Target, a YbjN domain-containing protein from Bacteroidota: MNFNEFMESYANEVGGQFQEYDTNKSVVIYPLGGNRYQAVLGTLKKSDITNKPSIEFTSKVCEFNTGINLENLIRANATFCSARFVLVDDFIRVEAAILEESATEAVLKDIIEEVATVADAWEHKLTGQDVH

Starting nanobody binder, numbered sequentially along its chain: EVQLLESGGGEVQPGGSLRLSCAASGFIIKLNPMSWYRQAPGKQREWVSTIDVMDEKFYAESVKGRFTISRDNAKNTLYLQMSSLRAEDTAVYYCAKNKVKRFLPGSDDADYYWGQGTLVTVKP

Co-folded model of the target and the binder:
Amino acid sequence: MNFNEFMESYANEVGGQFQEYDTNKSVVIYPLGGNRYQAVLGTLKKSDITNKPSIEFTSKVCEFNTGINLENLIRANATFCSARFVLVDDFIRVEAAILEESATEAVLKDIIEEVATVADAWEHKLTGQDVH
Amino acid sequence: EVQLLESGGGEVQPGGSLRLSCAASGFIIKLNPMSWYRQAPGKQREWVSTIDVMDEKFYAESVKGRFTISRDNAKNTLYLQMSSLRAEDTAVYYCAKNKVKRFLPGSDDADYYWGQGTLVTVKP
Repeated sequence: MNFNEFMESYANEVGGQFQEYDTNKSVVIYPLGGNRYQAVLGTLKKSDITNKPSIEFTSKVCEFNTGINLENLIRANATFCSARFVLVDDFIRVEAAILEESATEAVLKDIIEEVATVADAWEHKLTGQDVH
Repeated sequence: EVQLLESGGGEVQPGGSLRLSCAASGFIIKLNPMSWYRQAPGKQREWVSTIDVMDEKFYAESVKGRFTISRDNAKNTLYLQMSSLRAEDTAVYYCAKNKVKRFLPGSDDADYYWGQGTLVTVKP
């Protein structure tokens, strides 16, 4: 299945929305109930080490500040299946990656749900309110 | 029906600041990429800034570091905070919503819904 076609189909399935950036890059706007949404960006890439086709997912949590305890985020990483906190360009993000050859639609749906759910929950925890 | 209503324009001295607002109706601003464009007298309309559905912010090089795009999702309103204003910033500023499911900064006018514009004049 074409990746962006999968992303659009999944967005419709969950009652969210879809935005295409290019042939390799698109967003599912994932609904979390109560007029809450979390955007998850999916990108087709190649693994830097093995040069194999891969899929990366990312969602923004909040801007980093010195009141945020990064050790707590690293410890929380151990509790997720696929998702992991990262710090990129002064923003805390939730990311996951999988090789394309290992990806099924069911696995991709689980990854997107986890990334969206973790990012939304921890944005509230870290900022004290939903800013998305 | 999609409506976009710009306000906050006016006359300002060089180095001054203004905040432009764009009240949106007929759609949810959080779920759409939103852009600011401007058109100086005798010039083509040019892209100024975009905020995408990931809340990533993009700026034309000529305004980077001086302008900030933001939105208030509860008020369904887009903002452009302008500072360190210069004579070349004098233009009519337009709010824009993309008609298509693609992220299209700098695209054809037909791909957007446009507001009526708000005039910003920076005096010598």

All structures and outcomes here are computed predictions, and none has been checked by experiment.

## Mutant 1

Q: Binder Lys30 rests against target His132, Leu31 against target Gln17 and Tyr37, and Val53 against target Val27 and Ile29. The Asp55 backbone hydrogen-bonds to target Lys60. How does Lys30→Leu/Leu31→Gln/Val53→Phe/Asp55→Gln fare?

A: It greatly underperforms the starting design in silico, so the start remains the reference. The model cannot place it reliably. Crowding by phenylalanine or lost hydrophobic contact at 31 could contribute.

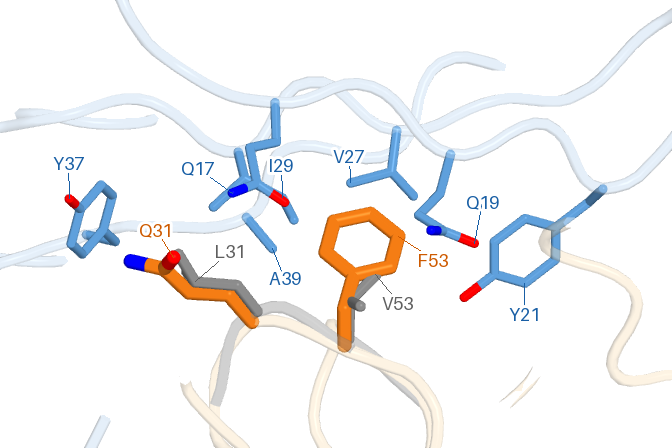
Val53→Phe/Leu31→Gln is overlaid on the reference pose, with old side chains gray, new ones orange, and target residues including Gln17, Val27, Ile29 and Tyr37 blue. The close-ups each come from a single predicted structure, whose polar contacts are dashed; the description keeps to bonds found in a majority of the models.

## Mutant 2

Q: Binder Leu31 contacts target Gln17 and Tyr37, while Val100 grazes target Gln19. What does Leu31→Ile/Val100→Thr do?

A: The mutant outperforms in silico and becomes the reference. Ile31 keeps both contacts and adds target Ile29, whereas Thr100 still only grazes Gln19. Isoleucine's branching may fit this hydrophobic patch better, though neither mutation is tested alone.

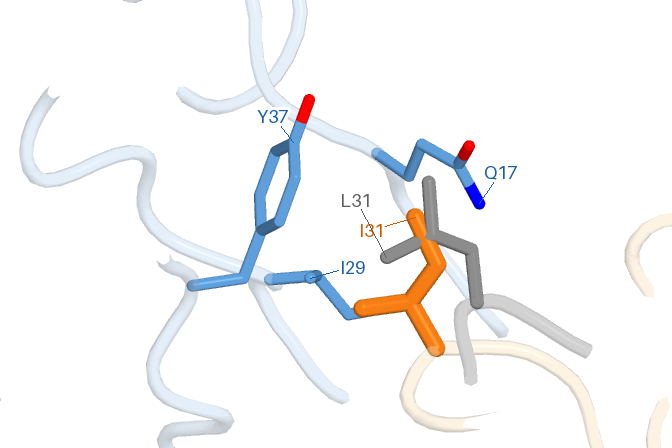
Leu31→Ile is shown with target Gln17, Ile29 and Tyr37.

## Mutant 3

Q: Binder Asp55 bonds through its backbone to target Lys60, and Glu56 forms salt bridges with target Lys60 and Arg93. Arg102 brushes target Glu20, and Ser107 has no stable contact. What follows from Asp55→Gly/Glu56→Asp/Arg102→Lys/Ser107→Gly?

A: By the model, binding is about equally likely, and the reference stays. Gly55 only brushes Lys60, and the shorter Asp56 keeps Lys60 but loses Arg93. Lys102 gains a salt bridge with Glu20, so gains and losses may cancel.

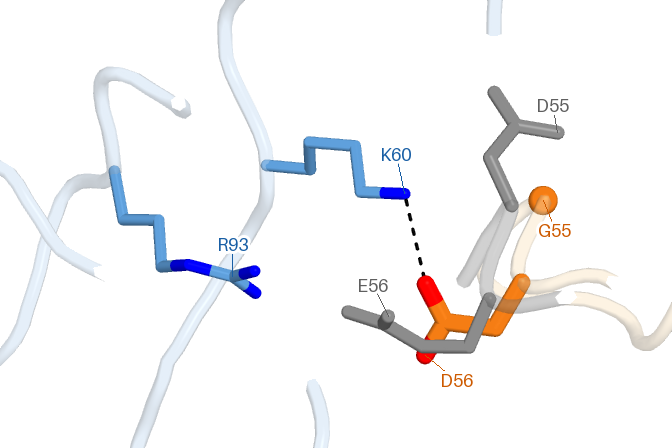
Glu56→Asp/Asp55→Gly appears beside target Lys60 and Arg93.

## Mutant 4

Q: Binder Ile31 touches target Gln17, Ile29 and Tyr37, and the Asp55 backbone bonds to target Lys60. Thr100 and Arg102 skim target Gln19 and Glu20, respectively. How does Ile31→Leu/Asp55→Gly/Thr100→Glu/Arg102→Asp compare?

A: It is far less likely to bind, by the model, and has no dependable pose. The new carboxylates may be repelled by target Glu20, and leucine may give up the Ile29 contact.

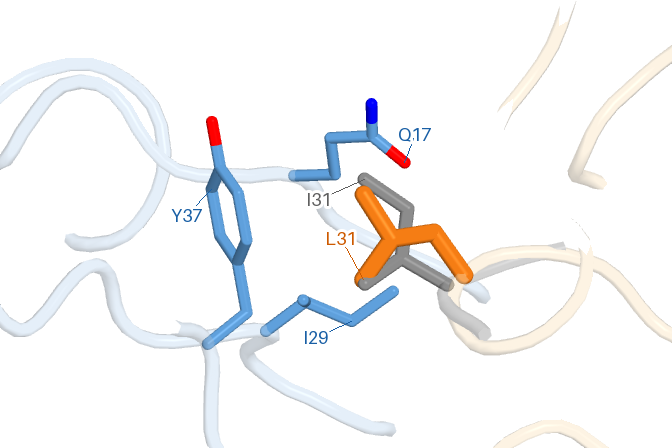
Ile31→Leu is drawn with target Gln17, Ile29 and Tyr37.

## Mutant 5

Q: Binder Val53 lies against target Val27 and Ile29, and Met54 against target Val27, Ala39 and Leu41. Lys30 and Thr100 graze target Tyr37 and Gln19, respectively. What happens with Lys30→Glu/Val53→Tyr/Met54→Ile/Thr100→Lys?

A: In silico, it underperforms by a wide margin, and its placement is uncertain. A bulky tyrosine and a branched isoleucine may fit the target's hydrophobic strands poorly, but the charge changes could also matter.

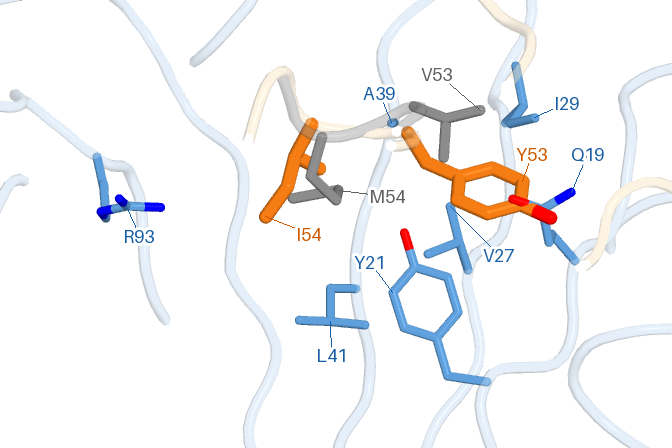
Met54→Ile/Val53→Tyr is overlaid on the reference pose near target Val27, Ile29, Ala39 and Leu41.

## Mutant 6

Q: The binder's Asp55 backbone bonds to target Lys60, Arg102 brushes target Glu20, and Gly106 and Asp109 lack lasting contacts. What does Asp55→Gly/Arg102→Lys/Gly106→Gln/Asp109→Glu bring?

A: Binding is more likely, by the model, and this becomes the reference. Gly55 keeps the backbone bond, Lys102 skims target Gln19, Glu20 and Tyr21, and Gln106 and Glu109 find no steady partner. Elsewhere, binder Lys30 gains a salt bridge with target Asp130 and hydrogen bonds to the target backbone at Tyr37 and His132. The loops may settle differently, but no single mutation can be credited.

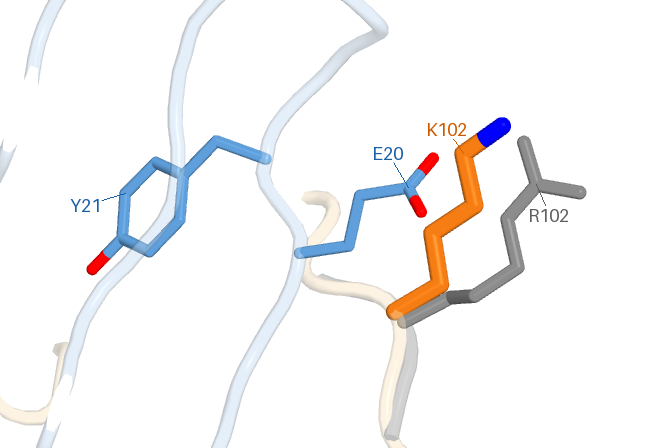
Arg102→Lys is shown beside target Glu20 and Tyr21.

## Mutant 7

Q: Binder Asp52 hydrogen-bonds to target Tyr21, and the Gly55 backbone to target Lys60. How does Asp52→Leu/Gly55→Asn perform?

A: It underperforms severely in silico, with no trustworthy pose. Leucine's side chain cannot accept a hydrogen bond from tyrosine, a plausible cause, although Asn55 may also constrain the loop.

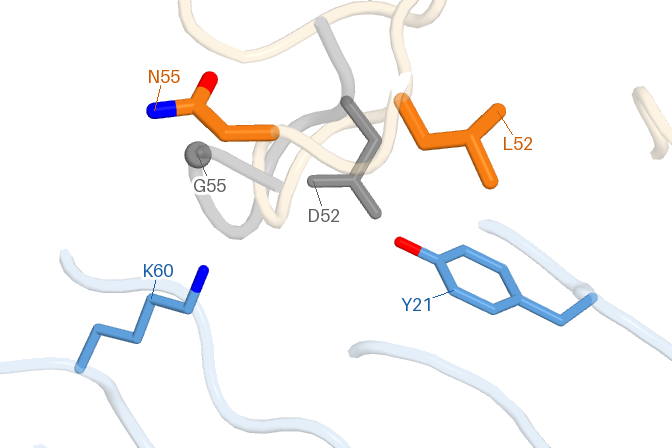
Asp52→Leu/Gly55→Asn appears with target Tyr21 and Lys60.

## Mutant 8

Q: Binder Lys30 pairs with target Asp130 and bonds to the target backbone at Tyr37 and His132. Glu56 pairs with target Lys60 and Arg93. What is the effect of Lys30→Gln/Glu56→Asp?

A: The mutant roughly matches the reference in silico and is not kept. Gln30 retains only the Tyr37 bond, and Asp56 only the Lys60 bridge. The bridges to Asp130 and Arg93 therefore seem dispensable.

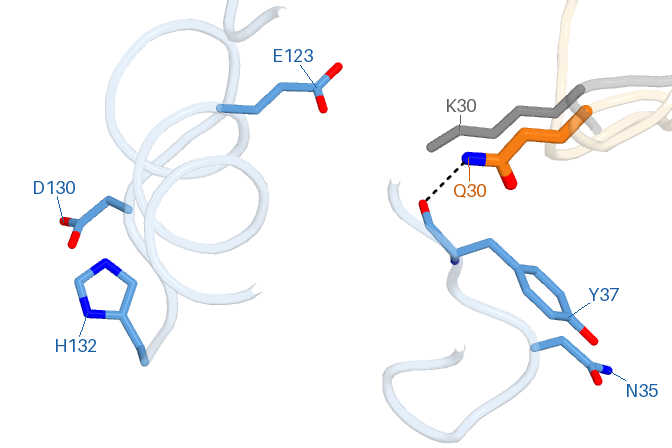
Lys30→Gln is drawn near target Tyr37, Asp130 and His132.

## Mutant 9

Q: Binder Ile31, Val53 and Met54 together cover target Gln17, Val27, Ile29, Tyr37, Ala39 and Leu41, while Glu56 bridges to target Lys60 and Arg93. How does Ile31→Met/Val53→Met/Met54→Gln/Glu56→Asp fare?

A: The model rates it much less likely to bind. Met31 adds target Gly16 and a backbone bond to Gln17, Met53 trades Val27 for target Gln19, and Asp56 loses Arg93. Gln54 hydrogen-bonds to target Tyr21 but leaves Ala39. Since Asp56 is tolerated in earlier mutants, poorer hydrophobic packing is the likelier cause, despite the new hydrogen bonds.

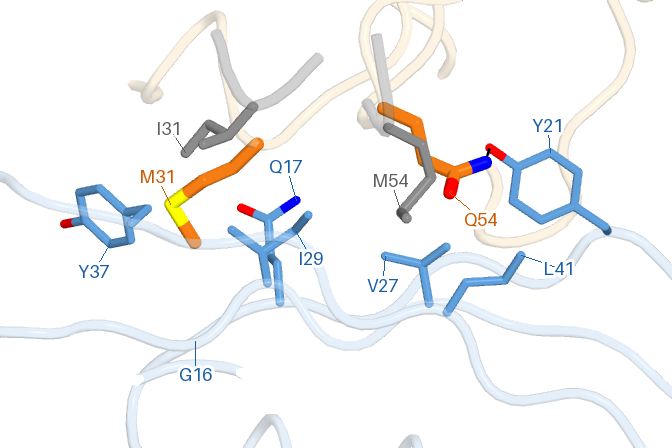
Met54→Gln/Ile31→Met is shown among target Gln17, Tyr21, Val27, Ile29, Tyr37 and Leu41.

## Mutant 10

Q: Binder Lys30 engages target Tyr37, Asp130 and His132, whereas Leu104 has no consistent partner. What does Lys30→Gln/Leu104→Gln do?

A: Little changes in silico, and the reference stands. Gln30 keeps just the bond to Tyr37's backbone, and Gln104 remains without a partner. Neither the charge at 30 nor the leucine at 104 appears essential.

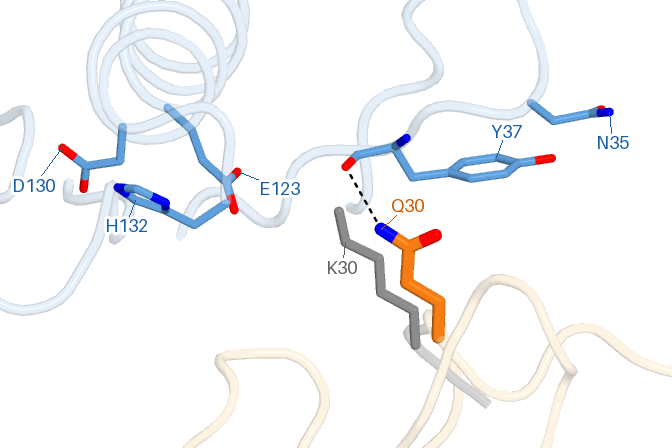
Lys30→Gln appears near target Tyr37, Asp130 and His132.

## Mutant 11

Q: Binder Met54 nestles against target Val27, Ala39 and Leu41, and Lys102 skims target Gln19, Glu20 and Tyr21. What comes of Met54→Trp/Lys102→Tyr?

A: Binding becomes far less likely, by the model, and no reliable pose emerges. Tryptophan's rigid rings may not fit where flexible methionine does, though Tyr102 could share the blame.

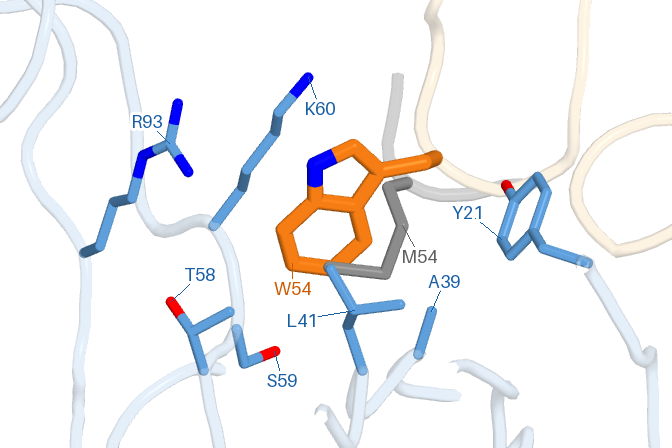
Met54→Trp is drawn with target Tyr21, Ala39, Leu41 and Lys60.

## Mutant 12

Q: Binder Met54 contacts target Val27, Ala39 and Leu41. Phe103 leans on target Gln19 and Tyr21 and bonds backbone to backbone with target Glu20. How does Met54→Thr/Phe103→Ile compare?

A: It underperforms heavily in silico. Thr54 makes a backbone bond to target Lys60 but loses the hydrophobic contacts. Ile103 keeps its partners, and binder Lys102 gains a salt bridge with Glu20. This points to the short threonine, although losing the aromatic ring may also matter.

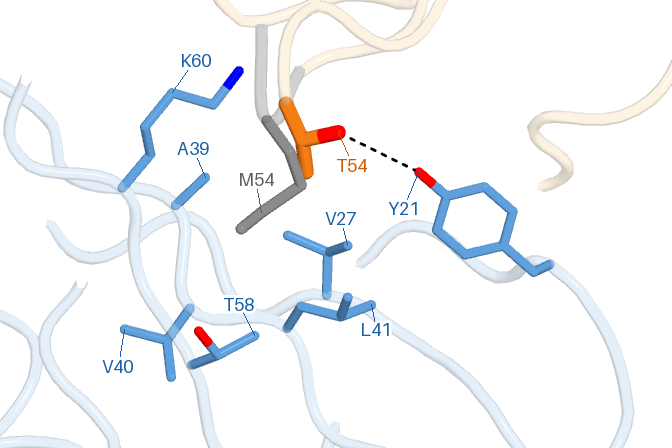
Met54→Thr is shown with target Val27, Ala39, Leu41 and Lys60.

## Mutant 13

Q: The binder's own Ile29 makes no stable target contact, and its Pro33 rests on target Gln19. What happens with Ile29→Val/Pro33→Asn?

A: By the model, the mutant is less likely to bind. Val29 still has no partner, and Asn33 hydrogen-bonds to Gln19, which now contacts binder Val53 and loses binder Phe103. The new bond may not repay the loss of proline's rigidity and packing, though Val29 could act indirectly.

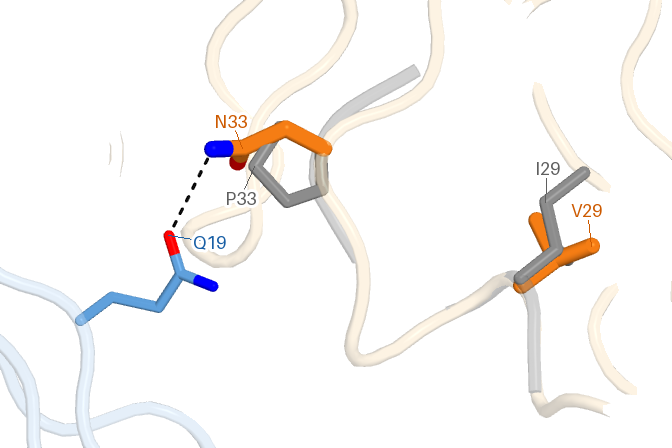
Binder Pro33→Asn/Ile29→Val appears with target Gln19.

## Mutant 14

Q: Binder Gly55 bonds through its backbone to target Lys60. Phe103 touches target Gln19 and Tyr21 and pairs with the target backbone at Glu20. What does Gly55→Glu/Phe103→Tyr bring?

A: It greatly underperforms in silico. Both positions keep their interactions, and Glu55 also rests against Lys60, while binder Lys30 loses target His132. The contacts do not explain so large a drop, since mutants 8 and 10 tolerate losing His132.

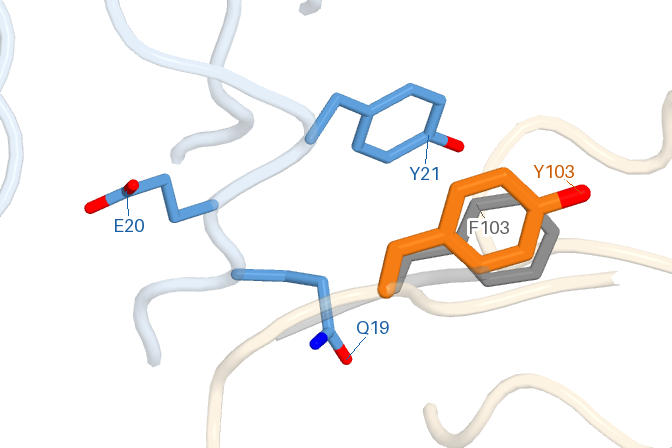
Phe103→Tyr is drawn beside target Gln19, Glu20 and Tyr21.

## Mutant 15

Q: Binder Lys30 reaches target Tyr37, Asp130 and His132, while Lys57 has no lasting contact. How does Lys30→Gln/Lys57→Thr perform?

A: It is about as likely to bind as the reference, by the model, and is not carried forward. Gln30 bonds to the backbones of Tyr37 and His132, and Thr57 finds no partner. Hydrogen bonding at 30 again seems sufficient without the salt bridge.

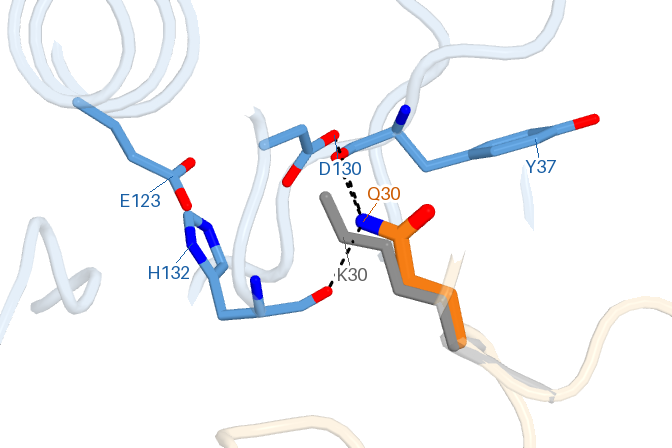
Lys30→Gln is shown with target Tyr37, Glu123, Asp130 and His132.

## Mutant 16

Q: Binder Ile28 touches target Tyr37, and Ile31 target Gln17, Ile29 and Tyr37. Glu56 pairs with target Lys60 and Arg93, and Phe103 lies along target Gln19 to Tyr21. What follows from Ile28→His/Ile31→Val/Glu56→Gln/Phe103→Tyr?

A: The model finds it far less likely to bind and cannot settle on a pose. Reduced packing around Tyr37 or the lost charge at 56 may contribute. Tyr103 is also suspect, being shared with mutant 14.

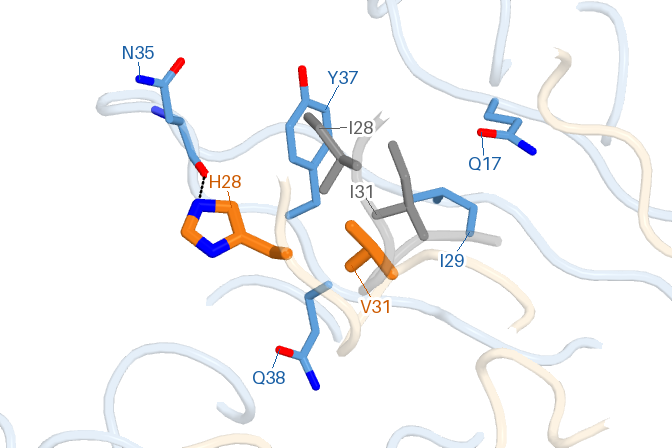
Ile31→Val/Ile28→His appears near target Gln17, Ile29 and Tyr37.

## Mutant 17

Q: Binder Ile28 rests on target Tyr37, and Lys30 engages target Tyr37, Asp130 and His132. Pro33 contacts target Gln19, which Thr100 grazes. How does Ile28→Met/Lys30→Gly/Pro33→Ile/Thr100→Asp fare?

A: In silico, it underperforms sharply. Met28 only brushes target Asn35, and Gly30 has no steady contact. Ile33 still touches Gln19 and Asp100 grazes it, but binder Phe103 loses it. A looser hold around Tyr37 is one likely reason.

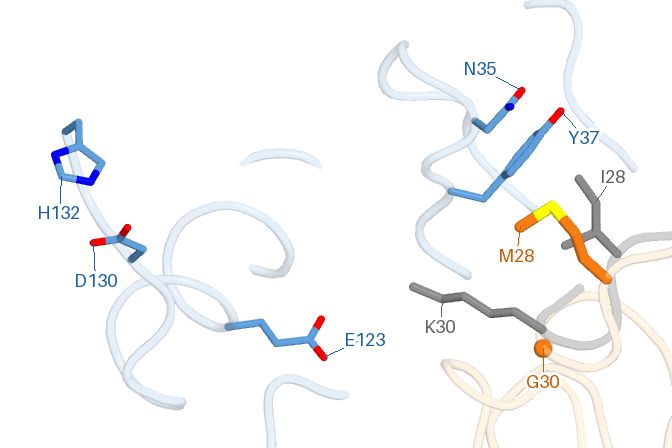
Lys30→Gly/Ile28→Met is drawn with target Asn35, Tyr37, Asp130 and His132.

## What the target wants

The best design overall is mutant 6: EVQLLESGGGEVQPGGSLRLSCAASGFIIKINPMSWYRQAPGKQREWVSTIDVMGEKFYAESVKGRFTISRDNAKNTLYLQMSSLRAEDTAVYYCAKNKTKKFLPQSDEADYYWGQGTLVTVKP

It carries Leu31→Ile/Asp55→Gly/Val100→Thr/Arg102→Lys/Gly106→Gln/Asp109→Glu and far outperforms the start in silico, with moderate confidence in its predicted interface.

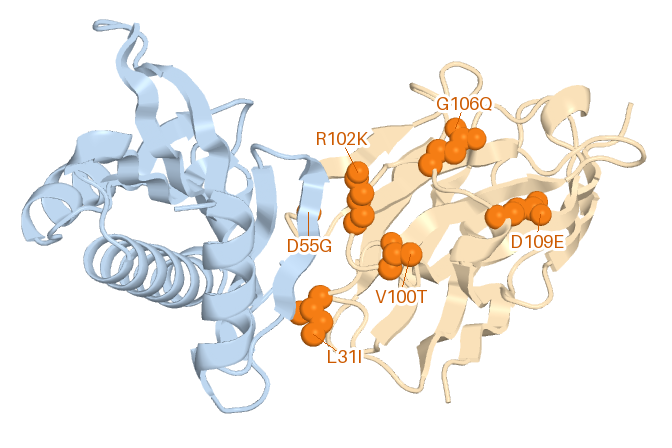
The whole complex is shown with the target pale blue, the binder pale orange, and side chains that differ from the start as orange spheres.

The predictions favor medium-sized hydrophobic side chains on the target's strands: binder Ile28 and Ile31 around target Tyr37, and binder Val53 and Met54 over target Val27, Ile29, Ala39 and Leu41. They also favor binder Pro33 and Phe103 against target Gln19.

The favored polar contacts join binder Asp52 to target Tyr21, and the binder's Gly55 backbone and an acid at 56 to target Lys60. Binder position 30 accepts lysine or glutamine, both able to donate a hydrogen bond to the target backbone. Binder Lys101, never varied, forms a salt bridge with target Glu8 and, like Phe103, pairs with the backbone of target Glu20.

The predictions disfavor binders that enlarge Val53, replace Met54 or Pro33, remove the acid at 52 or 56, put acids at 100 or 102, or carry tyrosine at 103. Because every mutant combines several mutations, these preferences remain inferences.